The site on this bacterial DNA-binding protein poses a problem of mixed chemistry. Its helices and adjoining loops set arginines among acidic and amide side chains, with only scattered nonpolar groups, so an antibody Fv must accommodate both signs of charge while finding surface to pack against. Everything reported here about binding, structures and outcomes alike, came from computational prediction rather than measurement.

Target sequence: MPKTKNLGIDLTPPAEVALAAEKGLALRRKYKRGGTNVGVARARDLKGRKSLSTQTIKRMVYFFQRHEIDKQAENFGNEDDPSAGYVAWLLWGGDPGRAWAEKLAAEIKASEGKPKDG

Starting Fv: VH: EVQLVESGGGLVQPGGSLRLSCAASGFTFSSYAMNWVRQAPGKGLEWVGEIIKSSGTITTHYAESVKGRFTISRDDSKNSLYLQMNSLKTEDTAVYYCARLDLHVGDLRTIYLTFDPWGQGTTVTVSS VL: DIVMTQTPLSLSVTPGQPASISCKSSQSGDDDDPFDDVNWVLQKPGQSPQRLIYEISNRASGVPDRFSGSGSGTDFTLKISRVEAEDVGVYYCMQFLELPTFGQGTKLEIK

Co-folded model of the target and the binder:
Amino acid sequence: MPKTKNLGIDLTPPAEVALAAEKGLALRRKYKRGGTNVGVARARDLKGRKSLSTQTIKRMVYFFQRHEIDKQAENFGNEDDPSAGYVAWLLWGGDPGRAWAEKLAAEIKASEGKPKDG
Amino acid sequence: EVQLVESGGGLVQPGGSLRLSCAASGFTFSSYAMNWVRQAPGKGLEWVGEIIKSSGTITTHYAESVKGRFTISRDDSKNSLYLQMNSLKTEDTAVYYCARLDLHVGDLRTIYLTFDPWGQGTTVTVSS
Amino acid sequence: DIVMTQTPLSLSVTPGQPASISCKSSQSGDDDDPFDDVNWVLQKPGQSPQRLIYEISNRASGVPDRFSGSGSGTDFTLKISRVEAEDVGVYYCMQFLELPTFGQGTKLEIK
């Protein structure tokens, strides 16, 4: 089902974001760690390249900001013994997802704060 | 061991300014997002705002009731969180708490958000 | 903003009896996805708030097992199977899905 594109902004996850989410799901399944119910649902939508809401984009940015501390774990980025934080990070789209969501959040904010003409 | 201690509360007139401090100890302060929460007399908890350090960039967010009047800052070298309150109103009368946004590992090795710890609070009274 | 609405706002309970507090959020996750960043916070008389339950149903360290949390979608519940005198205080639900917001609080008293 289509999600809102009310602002003229394409909210469909890029392929690299979908691939990160797919990796997150695979690592979670293999190692039985990481991700909450929200994170798993997010990963399924990203993997499927489902058009997201502007609200979901803002929630992604918020997740990455709040969870950046997880990058300090020794196992972050280790696919042979991943930390729970790394799996969660990938479920939300990983570094590609963060870059994408931050770019879109800035575009959404700019369109919402745009002065009305005349 | 892990502690937050607020200070700087007091009596101030409407329109005045006040700066609160929150001293942190027992954890790596620079790694954590920090929050202010307040409680007016006889009322419930109200989130005031947060400060997050992410990729070297400071991001702040505020409740609509304080936006434009309150400013959150931090000094990681002093393990301190600050709340600058300007243009104070009687409605700002409250106990102000600082709280750390913490991450918790759950039973499925998941990571969950919570406020822990909370400070003891410092009282701000805005009255003529 | 996500509004968290608690019911009841006040509870008076005979010791040993159960208590139940409801919290309803104004929003759910996308496509009925779980909304699981819900915490319960307790403020005992004269004390600072303290965490009680995180992620809907996980008890914080030191919280007795008579406390339980549950919920899905927009509806969340805190239950106390047998209320004790030490349980008096104000209970708040709150969420971390977006900018944090608290419910209005439920004052629990012993009758």

The prefixes H: and L: mark the binder's heavy and light chains, and unprefixed residues belong to the target. Numbering is sequential along each chain and follows no antibody scheme. The starting Fv served as the first lead.

## Variant 1

Model output for H:L101E with L:D36H indicated greatly impaired binding. In the current lead, H:L101 in CDR-H3 rested against R66, and L:D36 in CDR-L1 hydrogen-bonded to the backbone of N37 and V38. The variant could not be placed reliably. Lost nonpolar packing or the loss of a carboxylate suited to backbone amides may have been responsible.

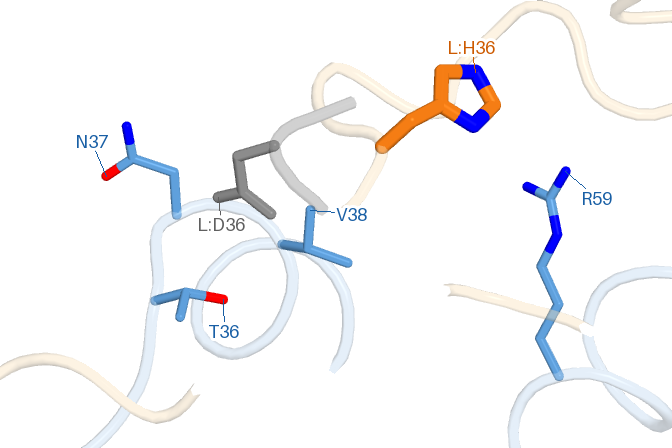
L:D36H near T36, N37, V38 and R59, with the old side chain gray, the new one orange and target residues blue. Dashes in these pictures mark polar contacts in a single prediction; the description keeps to bonds found in a majority of the models.

## Variant 2

The H:E50M and H:S55G variant was dropped, with much weaker predicted binding. Both positions lie in CDR-H2, where H:E50 had grazed R66 and H:S55 had hydrogen-bonded to E68. No dependable pose emerged. Glycine removes a hydroxyl and may have loosened the loop, but its effect could not be separated from that of the methionine.

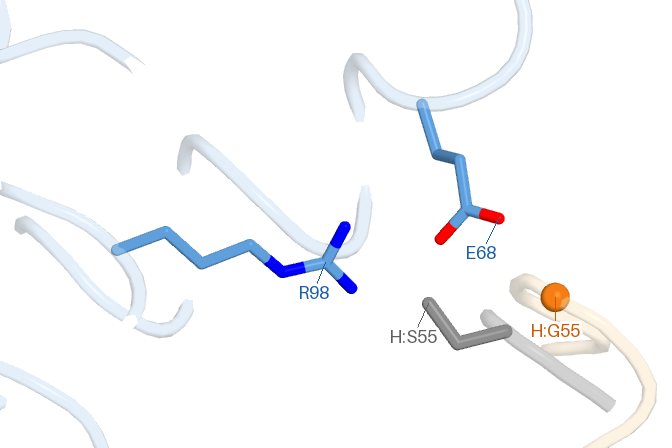
H:S55G near E68 and R98, with the variant laid onto the earlier pose.

## Variant 3

H:S55R with L:L99G was read as a loss for predicted binding. The substitutions removed the serine bonded to E68 and a CDR-L3 leucine that lay against Y62. Arginine could in principle pair with E68, but the pose was too uncertain to show whether it did.

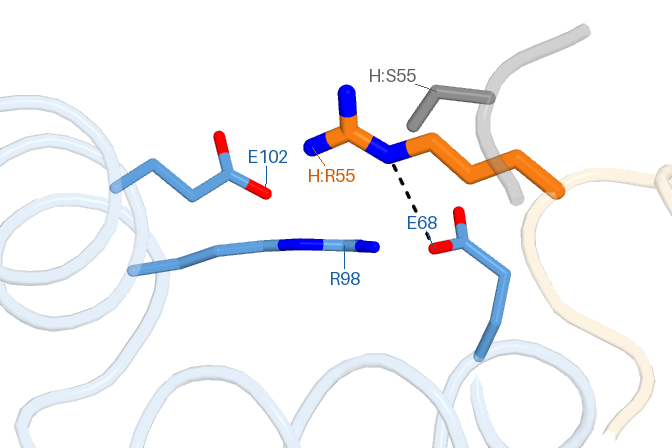
H:S55R near E68, R98 and E102.

## Variant 4

For H:L108G with L:F96L, the model indicated greatly improved binding, and this variant became the current lead. H:L108 in CDR-H3 had only skimmed K32, R33 and G34, and the glycine remained marginally in touch with R33. In CDR-L3, L:L96 kept the backbone hydrogen bond to R66.

Elsewhere, L:D33 gained a salt bridge to R59, L:D31 bonded to T56, and L:P34 replaced L:D33 against A41, while L:Q27 lost its bond to Q55. Trimming two bulky side chains may have let the loops settle, although neither substitution was tested alone.

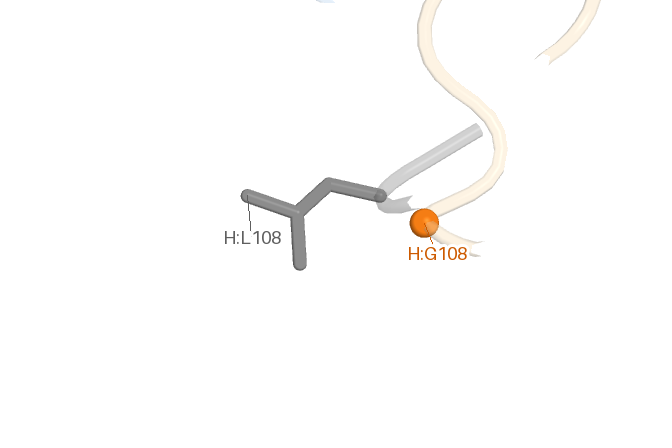
H:L108G, with no target residue close enough to be drawn.

## Variant 5

The L:D36Y and L:L96R variant was rejected, as it was expected to bind far worse. L:D36 had contacted T36 and bonded to the backbone of N37 and V38, whereas tyrosine found no stable partner. L:R96 bonded to Y62 instead of R66. The pose shifted, and H:S31 and H:Y32 lost their hold on I69. Together with variant 1, this suggested a preference for a short hydrogen-bond acceptor at L:36.

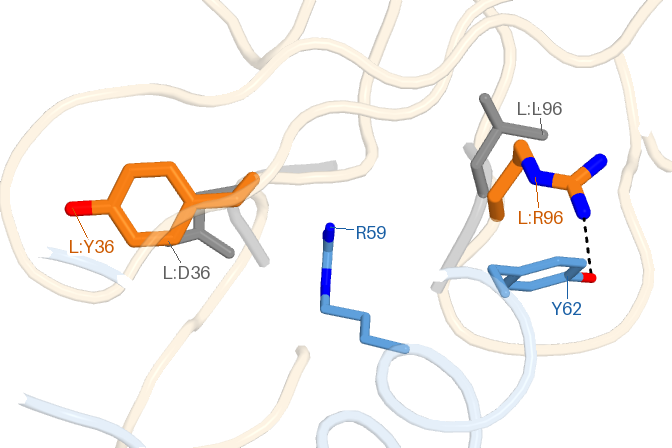
L:D36Y and L:L96R near R59 and Y62, with the old binder laid onto the new pose.

## Variant 6

H:S55D with H:R109E amounted to a loss in computed binding. H:S55 had bonded to E68 and R98; aspartate kept the backbone bond but put negative charge beside E68. In CDR-H3, H:E109 formed a salt bridge with R33 but lacked the arginine's main-chain bond to G34. The new ion pair apparently did not offset the repulsion and lost bonds.

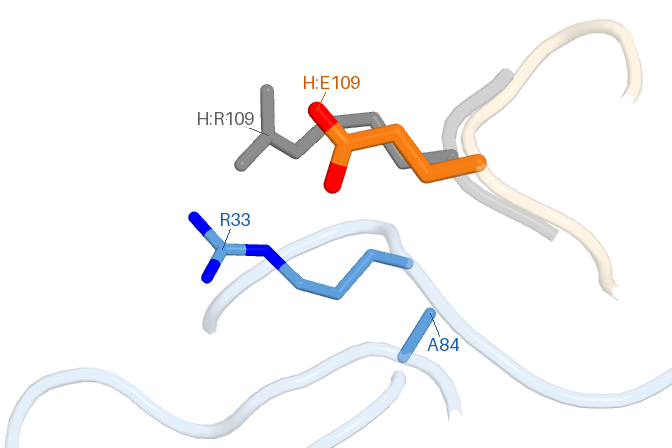
H:R109E near R33 and A84.

## Variant 7

Modelling of H:S54L with H:L101W gave sharply impaired binding. H:S54 in CDR-H2 had hydrogen-bonded to E68 and R98, and leucine merely pressed against them. H:W101 still lay against R66, but nearby H:L103 lost contact with H67. Covering two charged groups without bonding to them was a plausible cost, as was crowding by tryptophan.

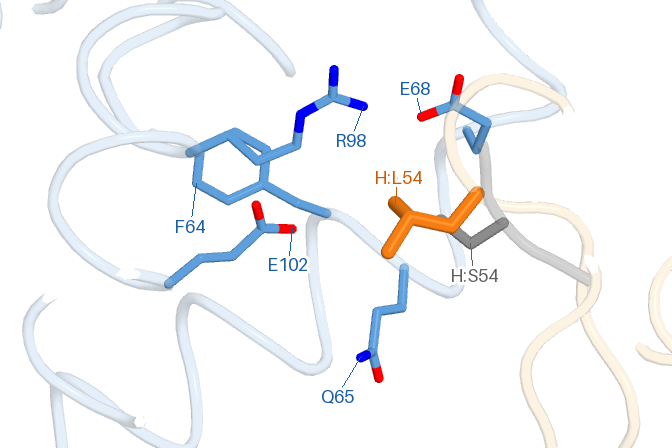
H:S54L among F64, Q65, E68, R98 and E102.

## Variant 8

The H:S54L and H:R109Y variant was set aside, with far poorer predicted binding. The Fv adopted a different pose, in which H:L54 lay against V61, F64, Q65, R98 and E102 without the serine's hydrogen bonds. H:Y109 met A88 in place of R33 and G34. The added nonpolar contact seemed a poor exchange for these polar anchors.

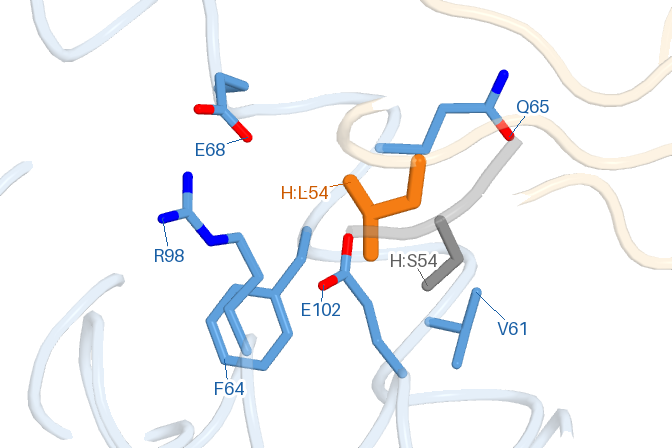
H:S54L near V61, F64, Q65, E68, R98 and E102, with the old binder laid onto the new pose.

## Variant 9

H:S54H with L:L97D was judged a large loss for modelled binding. Histidine kept a hydrogen bond to R98 but not to E68. In CDR-L3, L:D97 replaced the leucine's packing against R59 with a salt bridge. Other contacts were both gained and lost, so the size of the decline was not readily explained.

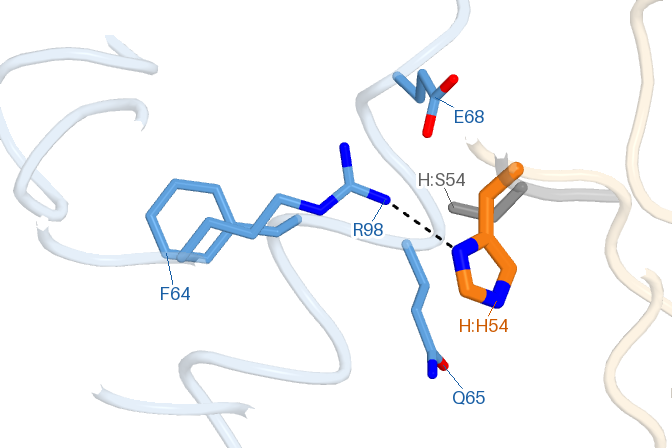
H:S54H near F64, Q65, E68 and R98.

## Variant 10

Model output for H:S54W with L:D31S showed impaired binding. Tryptophan leaned on E68 but bonded to neither it nor R98. In CDR-L1, L:S31 did not maintain the aspartate's bonds to S53 and T56. Every larger residue at H:54 had thus broken the double link to E68 and R98, a likely shared liability, although each came with a second substitution.

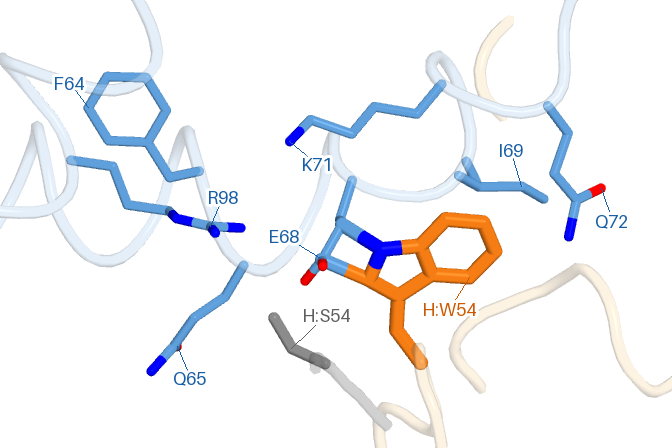
H:S54W near F64, Q65, E68, I69, Q72 and R98.

## Variant 11

The H:L101E and H:I111W variant was discarded, as its computed binding was much worse. These CDR-H3 residues had rested against R66 and A84, respectively, and the variant had no trustworthy pose. Tryptophan may have been too large for the space beside A84. As in variant 1, offering R66 a glutamate at H:101 brought no evident benefit.

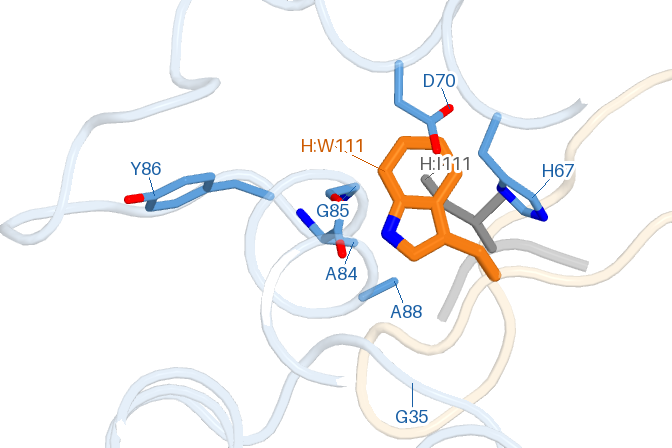
H:I111W near G35, H67, D70, A84, G85 and A88, with the variant laid onto the earlier pose.

## Variant 12

H:L101I with L:E98R represented a loss for predicted binding. L:E98 in CDR-L3 had formed a salt bridge with R59, a hydrogen bond to Q55 and a backbone bond to R66. The variant docked differently, with L:R98 only lying against Q55 and H:I101 meeting Y62 instead of R66. Charge reversal beside R59 was a plausible cause, though it was not isolated.

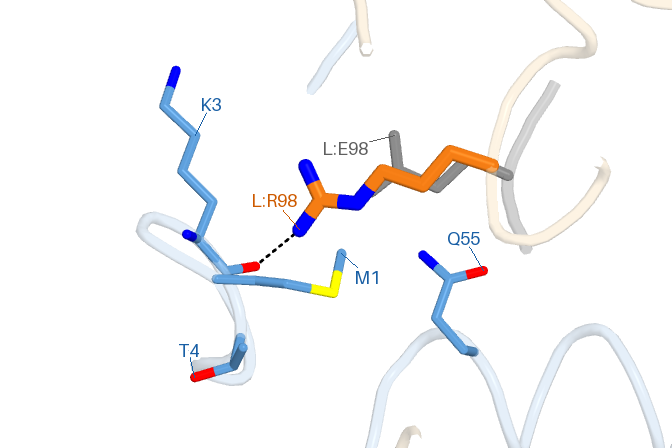
L:E98R near M1, K3, T4 and Q55, with the old binder laid onto the new pose.

## Variant 13

For H:I52S with L:D30N, the model indicated improved binding, and both substitutions were carried into the current lead. In CDR-H2, H:I52 had touched Y62 and Q65, and serine retained only Q65. In CDR-L1, L:D30 had lain against S53, whereas asparagine only brushed S53, T56 and R59.

The gains appeared elsewhere: framework residue H:H61 bonded to Q65, and L:E98 reached Y62, which H:E50 no longer contacted. The smaller serine may have made room for its neighbours, and asparagine may have eased repulsion within an aspartate-rich loop. Their contributions were not separable.

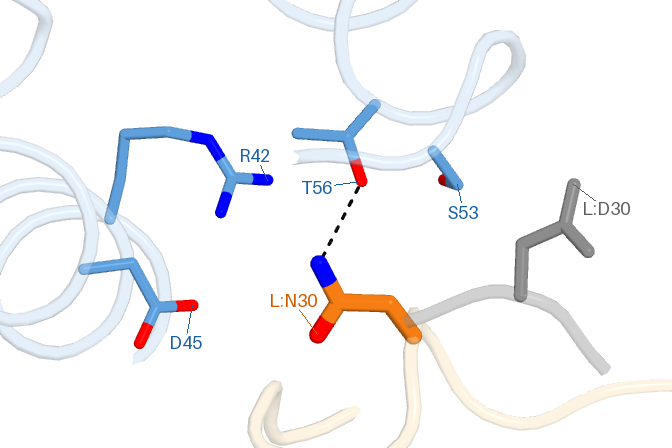
L:D30N near R42, D45, S53 and T56, with the old binder laid onto the new pose.

## Variant 14

The L:D32Y and L:P100W variant was dropped, with far weaker binding expected. L:D32 in CDR-L1 had made only glancing contact with K50, as had L:P100 in CDR-L3 with R66. The variant's placement was unresolved, and the contacts did not explain the decline. Either large aromatic residue might have distorted its loop.

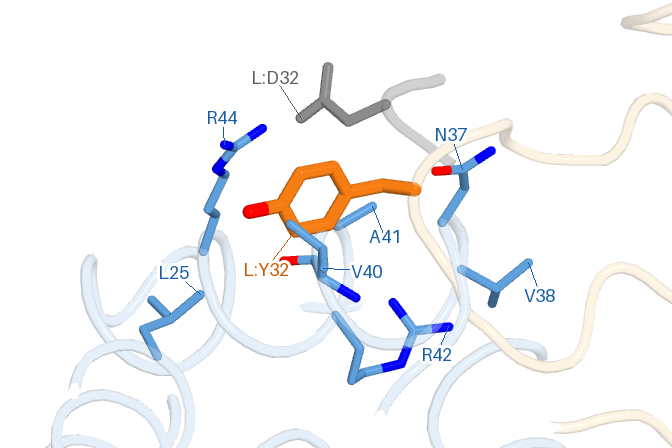
L:D32Y near N37, V38, A41, R42 and R44, with the variant laid onto the earlier pose.

## Final design and site preferences

The best design was variant 13, which carried H:I52S, H:L108G, L:D30N and L:F96L. It was predicted to bind far better than the starting Fv, and its interface was modelled with moderate confidence.

Final Fv: VH: EVQLVESGGGLVQPGGSLRLSCAASGFTFSSYAMNWVRQAPGKGLEWVGEISKSSGTITTHYAESVKGRFTISRDDSKNSLYLQMNSLKTEDTAVYYCARLDLHVGDGRTIYLTFDPWGQGTTVTVSS VL: DIVMTQTPLSLSVTPGQPASISCKSSQSGNDDDPFDDVNWVLQKPGQSPQRLIYEISNRASGVPDRFSGSGSGTDFTLKISRVEAEDVGVYYCMQLLELPTFGQGTKLEIK

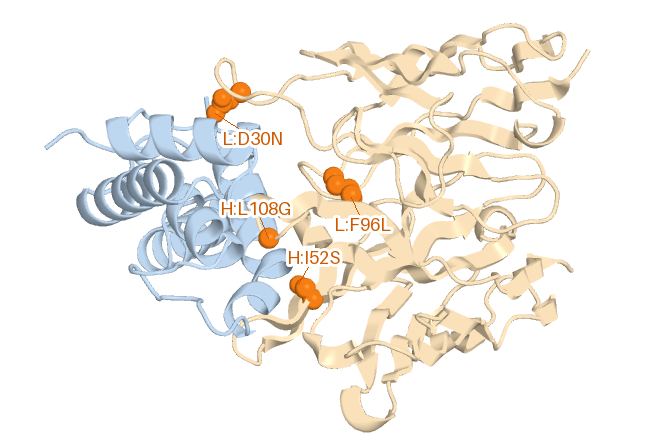
The whole final complex, with the target pale blue, the binder pale orange and side chains that differ from the start as orange spheres.

The predictions favored compact polar residues at the hydrogen-bonding positions: serines at H:54 and H:55 for E68 and R98, and aspartate at L:36 beside N37. They also favored glutamate at L:98 against R59, and arginine at H:109, whose backbone paired with G34. Medium-sized aliphatic side chains supplied packing, with H:L101 on R66, H:I111 on A84, L:L97 on R59 and L:L99 on Y62.

Both predicted gains came from pairs that reduced bulk or removed a charge around these anchors. The results argued against enlarging H:54, adding large aromatics, placing like charge beside E68 or R59, and trading a packing leucine for a carboxylate merely because an arginine lay nearby. Because all substitutions were made in pairs, the preferences at single positions remain inferences.